Client: Which surface of the target, a bacterial acylphosphatase, does my nanobody cover?

Consultant: It covers exposed beta strands and part of a neighbouring helix. All structures and binding outcomes here come from computation, not measurement.

Client: The target sequence is: MHIARYFLISGRVQGVGYRYFAMRAANHYQLSGYVRNLISGQVEIIVEGQREAIEGFKKELAAGPYHAQVVQLEEKVLEISGRYQGFRIDY

My starting nanobody is: QVQLVESGGGLVQAGGSLRLSCTASGRTYDIRAYAWFRQAPGKEREFLATVRWSDGNTYYMDSVKGRFTISRDKGKNTVYLQMDSLKPEDTAVYYCTAKGASNRFLQYWGQGTQVTVSS

Here is the predicted structure of the unmutated complex.
Amino acid sequence: MHIARYFLISGRVQGVGYRYFAMRAANHYQLSGYVRNLISGQVEIIVEGQREAIEGFKKELAAGPYHAQVVQLEEKVLEISGRYQGFRIDY
Amino acid sequence: QVQLVESGGGLVQAGGSLRLSCTASGRTYDIRAYAWFRQAPGKEREFLATVRWSDGNTYYMDSVKGRFTISRDKGKNTVYLQMDSLKPEDTAVYYCTAKGASNRFLQYWGQGTQVTVSS
Repeated sequence: MHIARYFLISGRVQGVGYRYFAMRAANHYQLSGYVRNLISGQVEIIVEGQREAIEGFKKELAAGPYHAQVVQLEEKVLEISGRYQGFRIDY
Repeated sequence: QVQLVESGGGLVQAGGSLRLSCTASGRTYDIRAYAWFRQAPGKEREFLATVRWSDGNTYYMDSVKGRFTISRDKGKNTVYLQMDSLKPEDTAVYYCTAKGASNRFLQYWGQGTQVTVSS
């Protein structure tokens, strides 16, 4: 089942390699979308792909890379847009 | 299963200090970290600081670094937020949160305590 999700991650999540960690995980799960740092200090992610893949990706996001401290992971359901080719870091 | 009770909020003049406390009760054995958030009127909830329970390692957002200090007392199951050099923009409801192991999405929140900083 092909779905779309929005994730918002709070904690020690910027300046710790989180965006590259997320991109590598998304590529592993063959997900499309983007990751970016917000001015708030949070990390924002949109993904589209298979439900099982997004569930695995979400577990990776909750753990984060070694130096990250994920305090909160928020998830929202989105309608599929189909507008993403691959997964990119959006600066 | 876990209850968080915050205290120490109130009215303070700019430049003043407050110490917030958050006492955890219930099944606290799986909690790995505590954090403070705040929410000002009309704004999104903002992450401020976190402390890892095992070793006391801390992390602060730039907005409060140098003015706020998070700490913990394992013996009392209590987390503190010492807030110094308070500004009117620090006015908000302050929330204590607790989080279990990283691969679980179990998160607990207190009811919040109001901090009002007058100019």

Consultant: Numbering runs sequentially along each chain, with no antibody scheme. The binder's A35 (CDR1), T50 (CDR2), K99 (CDR3) and framework F37 and F47 gather around target V71. In CDR2, N57 hydrogen-bonds to target Q69 and Y59 lies against target R12. CDR3's F105 reaches the target helix.

Client: What does Y59F/Q107T do?

Consultant: It is predicted to boost binding and becomes the running best. Without the hydroxyl, the ring at 59 still meets target R12 and adds G11. In CDR3, the shorter T107 keeps the hydrogen bond to the backbone of target V71 and forms another to Q72. Binder R104 also reaches target A63. Either mutation could be responsible.

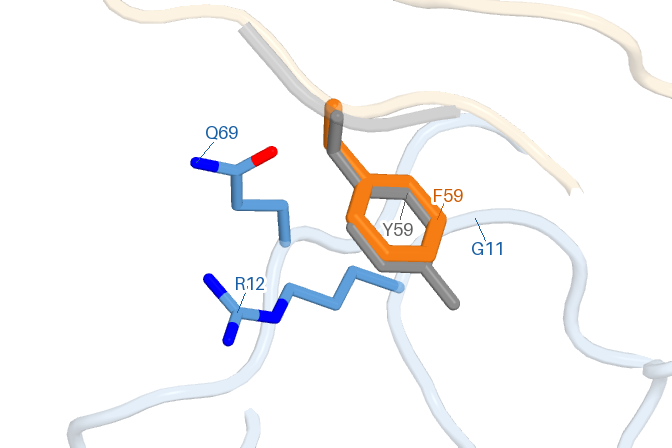
Y59F is shown near target G11, R12 and Q69, with the old side chain gray, the new one orange and target residues blue. Only one of the repeated predictions is pictured each time, with dashes for its possible hydrogen bonds; the text follows the consensus of the predictions, so the two can differ.

Client: And F59M/F105W on top of that?

Consultant: The pair is expected to hurt badly, and no reliable binding arrangement emerges. F105 rests on target K58, K59 and A62, where tryptophan may be too bulky, but losing the ring at binder 59 could matter too.

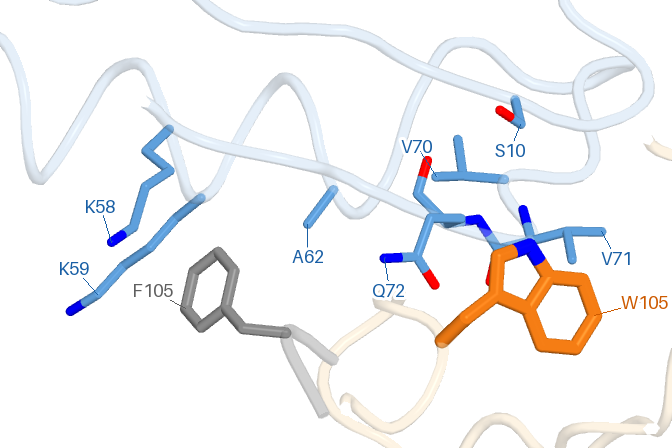
F105W is overlaid on the earlier pose near target K58, K59 and A62.

Client: How about A33L?

Consultant: This mutant is predicted to bind much more tightly, making it the running best. Alanine at this CDR1 position has no lasting contact, whereas leucine reaches target Q69, plausibly filling empty space. Binder K99 also gains a hydrogen bond to the backbone of target A62, and framework W109 settles against target Q72.

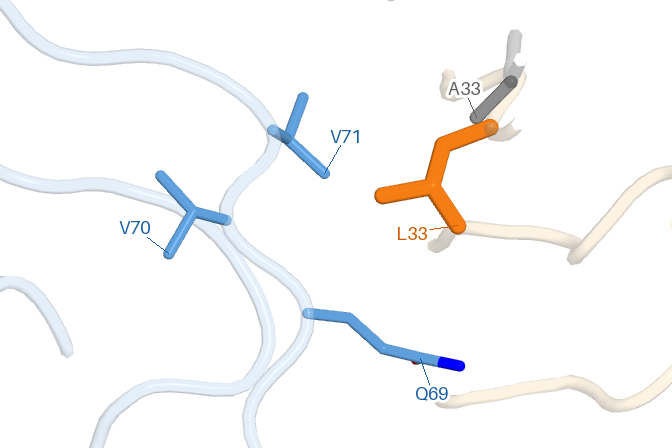
A33L is shown with target Q69, V70 and V71.

Client: What happens with A35V/F59P/T97R?

Consultant: Binding is predicted to weaken sharply, and the model cannot place the binder with confidence. A35 touches target V71 and CDR3's T97 grazes it, so larger residues may crowd it. Proline also removes the ring lying on target R12.

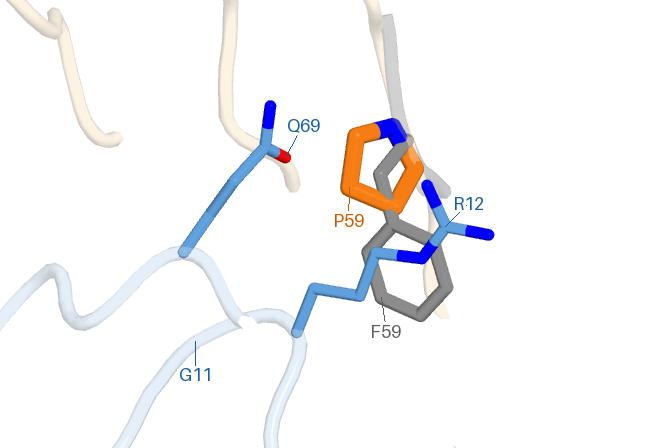
F59P is overlaid on the earlier pose near target G11, R12 and Q69.

Client: And L33R alone?

Consultant: It is predicted to diminish binding greatly. Arginine still touches target Q69 and even hydrogen-bonds to it, but binder K99 loses its bonds to the backbone of target A62 and V70. The long, charged side chain may disturb that lysine.

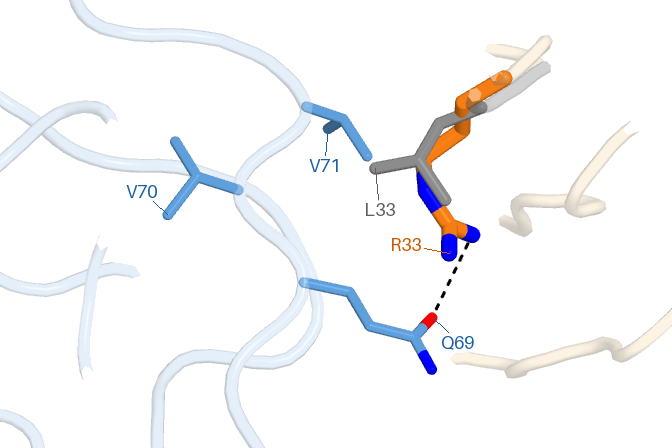
L33R is shown with target Q69, V70 and V71.

Client: What about L33F/F59E/R104F?

Consultant: Expect it to hurt severely, with no trustworthy pose. The mutations replace residues touching target Q69, R12, and the helix's A62 and A63, respectively. Glutamate might seem a natural partner for R12, but nothing here supports such a pairing.

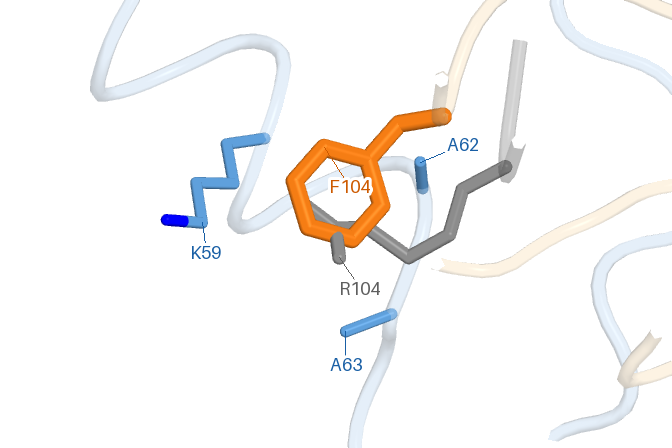
R104F is shown with target K59, A62 and A63.

Client: How does F59I/R104L/F105W fare?

Consultant: It is predicted to bind far more weakly, and its placement is uncertain. The ring on target R12 goes while two helix contacts change, so the cause cannot be singled out.

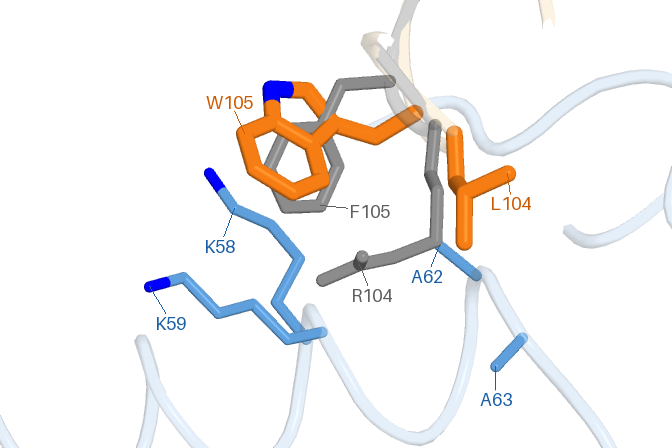
F105W and R104L are shown with target K58, K59, A62 and A63.

Client: And A35P/R104N?

Consultant: These are predicted to weaken binding considerably. P35 still touches target V71, and N104 target A62 and A63. Despite new contacts at target G11 and R12, binder K99 loses both backbone bonds and F37 leaves target S10. Proline may distort the binder's strand, though it isn't tested alone.

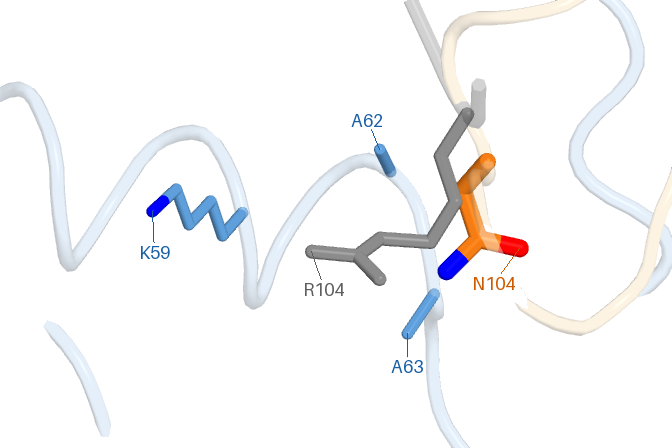
R104N is shown with target K59, A62 and A63.

Client: What of L33R/T50D/F59H?

Consultant: A large drop in binding is predicted, with no dependable pose. L33R is already unfavourable by itself, and aspartate replaces the threonine against target V71, where burying a charge is probably costly.

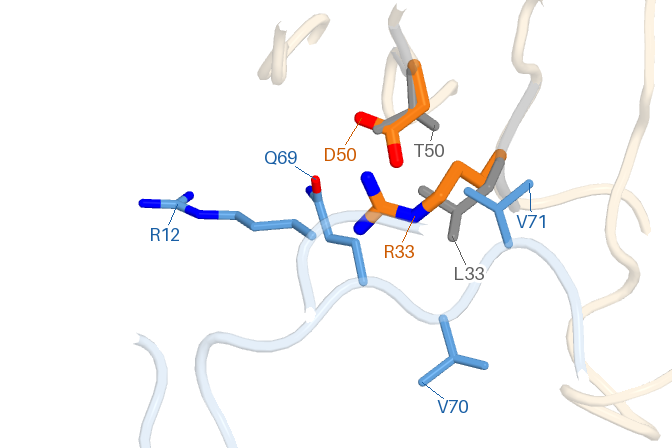
L33R and T50D are overlaid on the earlier pose near target R12, Q69, V70 and V71.

Client: And F59E/T107L?

Consultant: This is expected to hurt greatly, again leaving the pose unresolved. Leucine lacks the hydroxyl that probably lets T107 bond to the backbone of target V71, and glutamate removes the flat face against target R12.

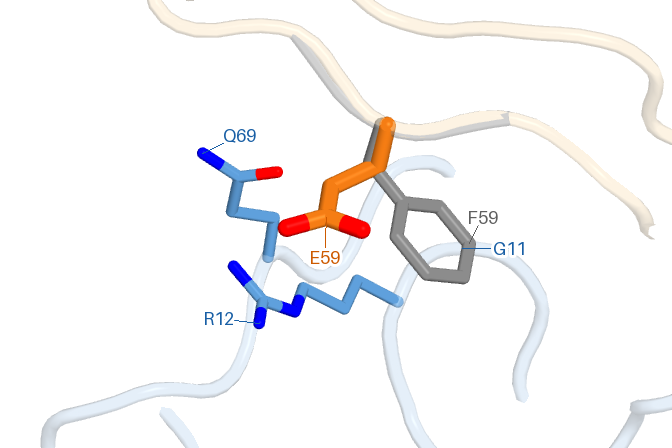
F59E is overlaid on the earlier pose near target G11, R12 and Q69.

Client: What does N57Q do?

Consultant: Predicted binding is essentially unchanged, so the running best stays Y59F/Q107T/A33L. The longer amide makes the same hydrogen bond to target Q69.

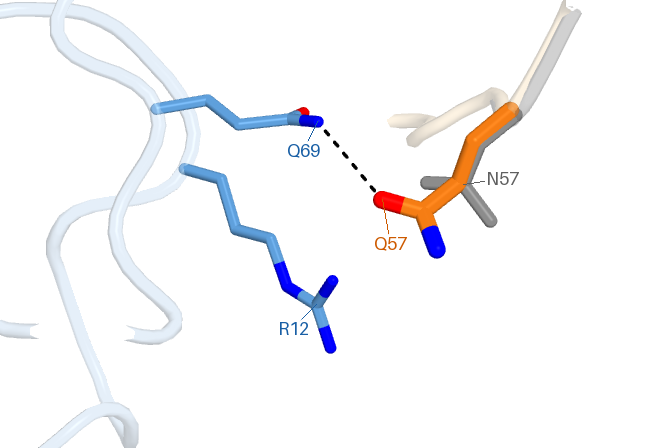
N57Q is shown with target R12 and Q69.

Client: How about R32H/N103G/F105V?

Consultant: It is predicted to strengthen binding and takes over as the running best. CDR1 position 32 has no stable contact before or after. In CDR3, G103 brushes target K59, A62 and A63, which asparagine did not, while V105 retains only K58. Binder T50 gains target Q69, though K99 loses its bond to target V70. Smaller residues may let the loop fit the helix better, but no mutation is isolated.

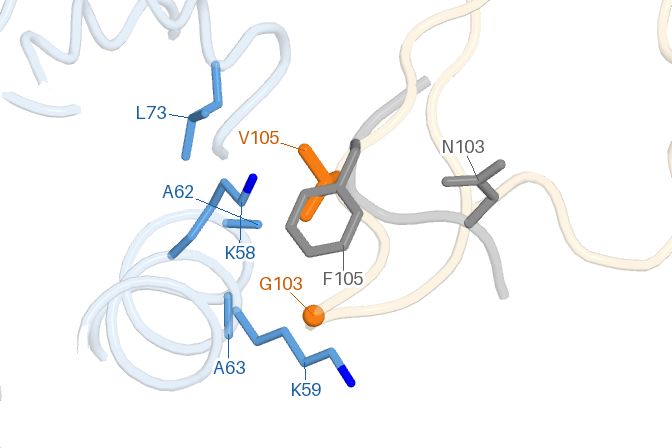
F105V and N103G are shown with target K58, K59, A62, A63 and L73.

Client: And A35V/S102T/V105W from there?

Consultant: That mutant is predicted to bind much more weakly, without a convincing pose. All three mutations add bulk, beside target V71, A63 and K58 respectively, so crowding is a plausible cause.

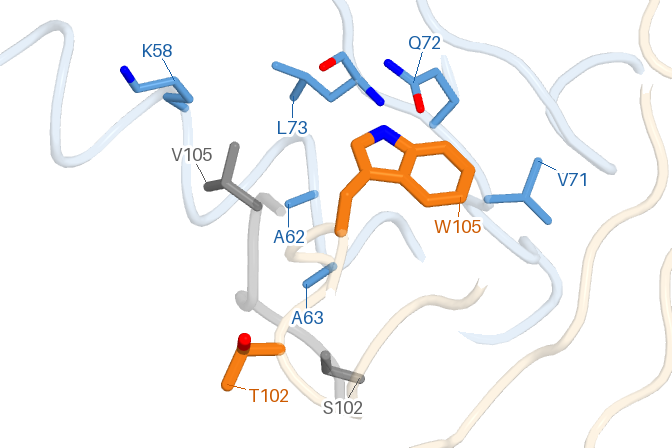
V105W and S102T are overlaid on the earlier pose near target K58, A62, A63 and V71.

Client: What about K99F?

Consultant: It is predicted to diminish binding. Phenylalanine keeps the contacts with target A62, V70 and V71 and adds Q72, while binder V105 gains target A62 and L73. But the ring cannot hydrogen-bond to A62's backbone, and the extra packing apparently doesn't compensate.

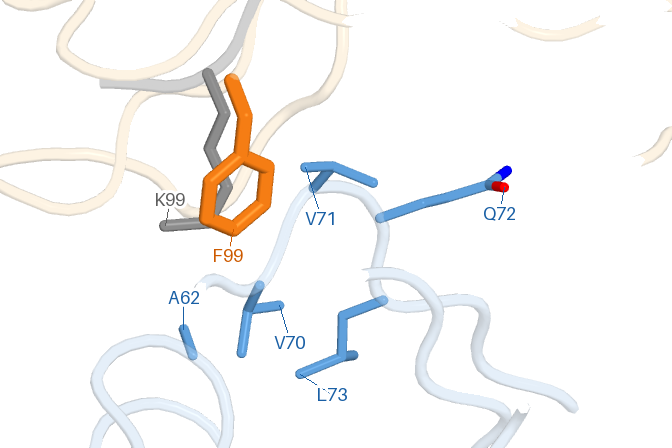
K99F is shown with target A62 and V70 through L73.

Client: And A35I/N57Q/G103S?

Consultant: Together they are expected to hurt substantially. The binder shifts: Q57 gains hydrogen bonds at target R12 and Q69, but binder T50 leaves target V71, F37 leaves target S10, and R104 approaches the like-charged target K58. I35 still touches V71, and S103 grazes only target A62. Since N57Q alone was neutral, added bulk at 35 or 103 is the likelier cause.

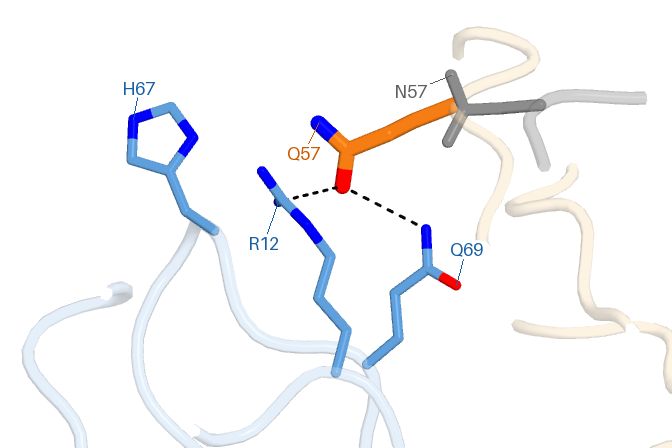
N57Q is shown with target R12, H67 and Q69.

Client: What does L33P/G103I do?

Consultant: It is predicted to weaken binding markedly. Proline gives up leucine's contact with target Q69, while isoleucine presses on target K59. Binder Y34 and V51 gain hydrogen bonds to the target, but N57 loses its bond to target Q69, K99 leaves target V70 and V105 leaves target K58. The interface seems rearranged rather than reinforced.

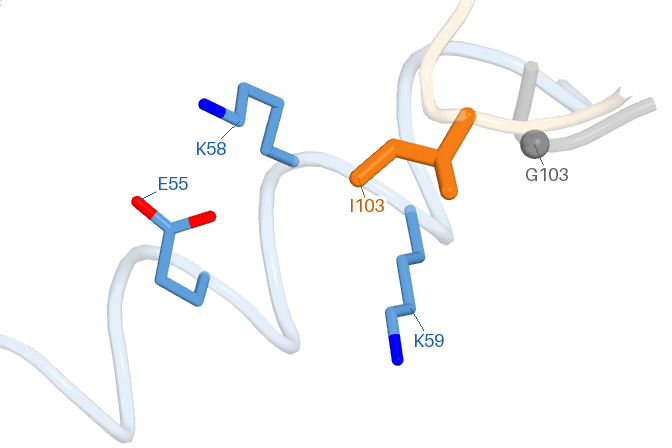
G103I is shown with target E55, K58 and K59, the old binder overlaid on the new pose.

Client: Which design comes out best overall?

Consultant: The one carrying R32H/A33L/Y59F/N103G/F105V/Q107T, predicted to bind far more tightly than the start, with a confidently modelled interface.

Its sequence is: QVQLVESGGGLVQAGGSLRLSCTASGRTYDIHLYAWFRQAPGKEREFLATVRWSDGNTFYMDSVKGRFTISRDKGKNTVYLQMDSLKPEDTAVYYCTAKGASGRVLTYWGQGTQVTVSS

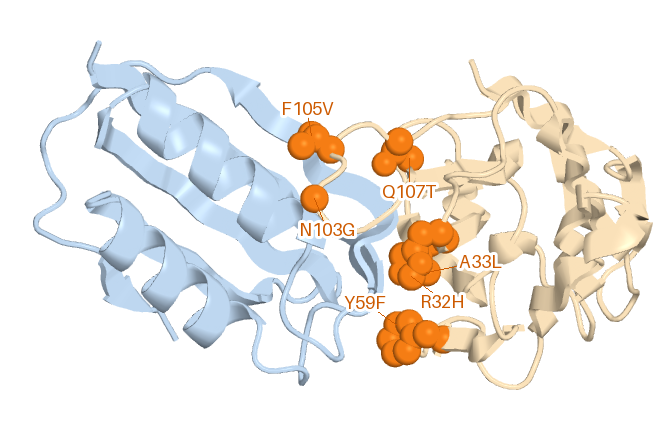
The final complex is shown with the target pale blue, the binder pale orange and side chains differing from the start as orange spheres.

Client: So what does this target want from a binder?

Consultant: The predictions favor a snug, uncharged pocket for target V71, formed by binder A35, F37, F47 and T50. At target Q69, they favor leucine at binder 33 and an amide at 57. Lysine at 99 and threonine at 107 supply hydrogen bonds to the target backbone at A62 and V71. Phenylalanine at 59 covers target R12, and small residues at 103 and 105 seem to suit the helix.

Single mutations argue against arginine at 33 and phenylalanine at 99. Replacing A35 or F59, or putting tryptophan at 105, always accompanies a large predicted loss, though only ever alongside other mutations. Extra hydrogen bonds are not enough when the existing contacts slip.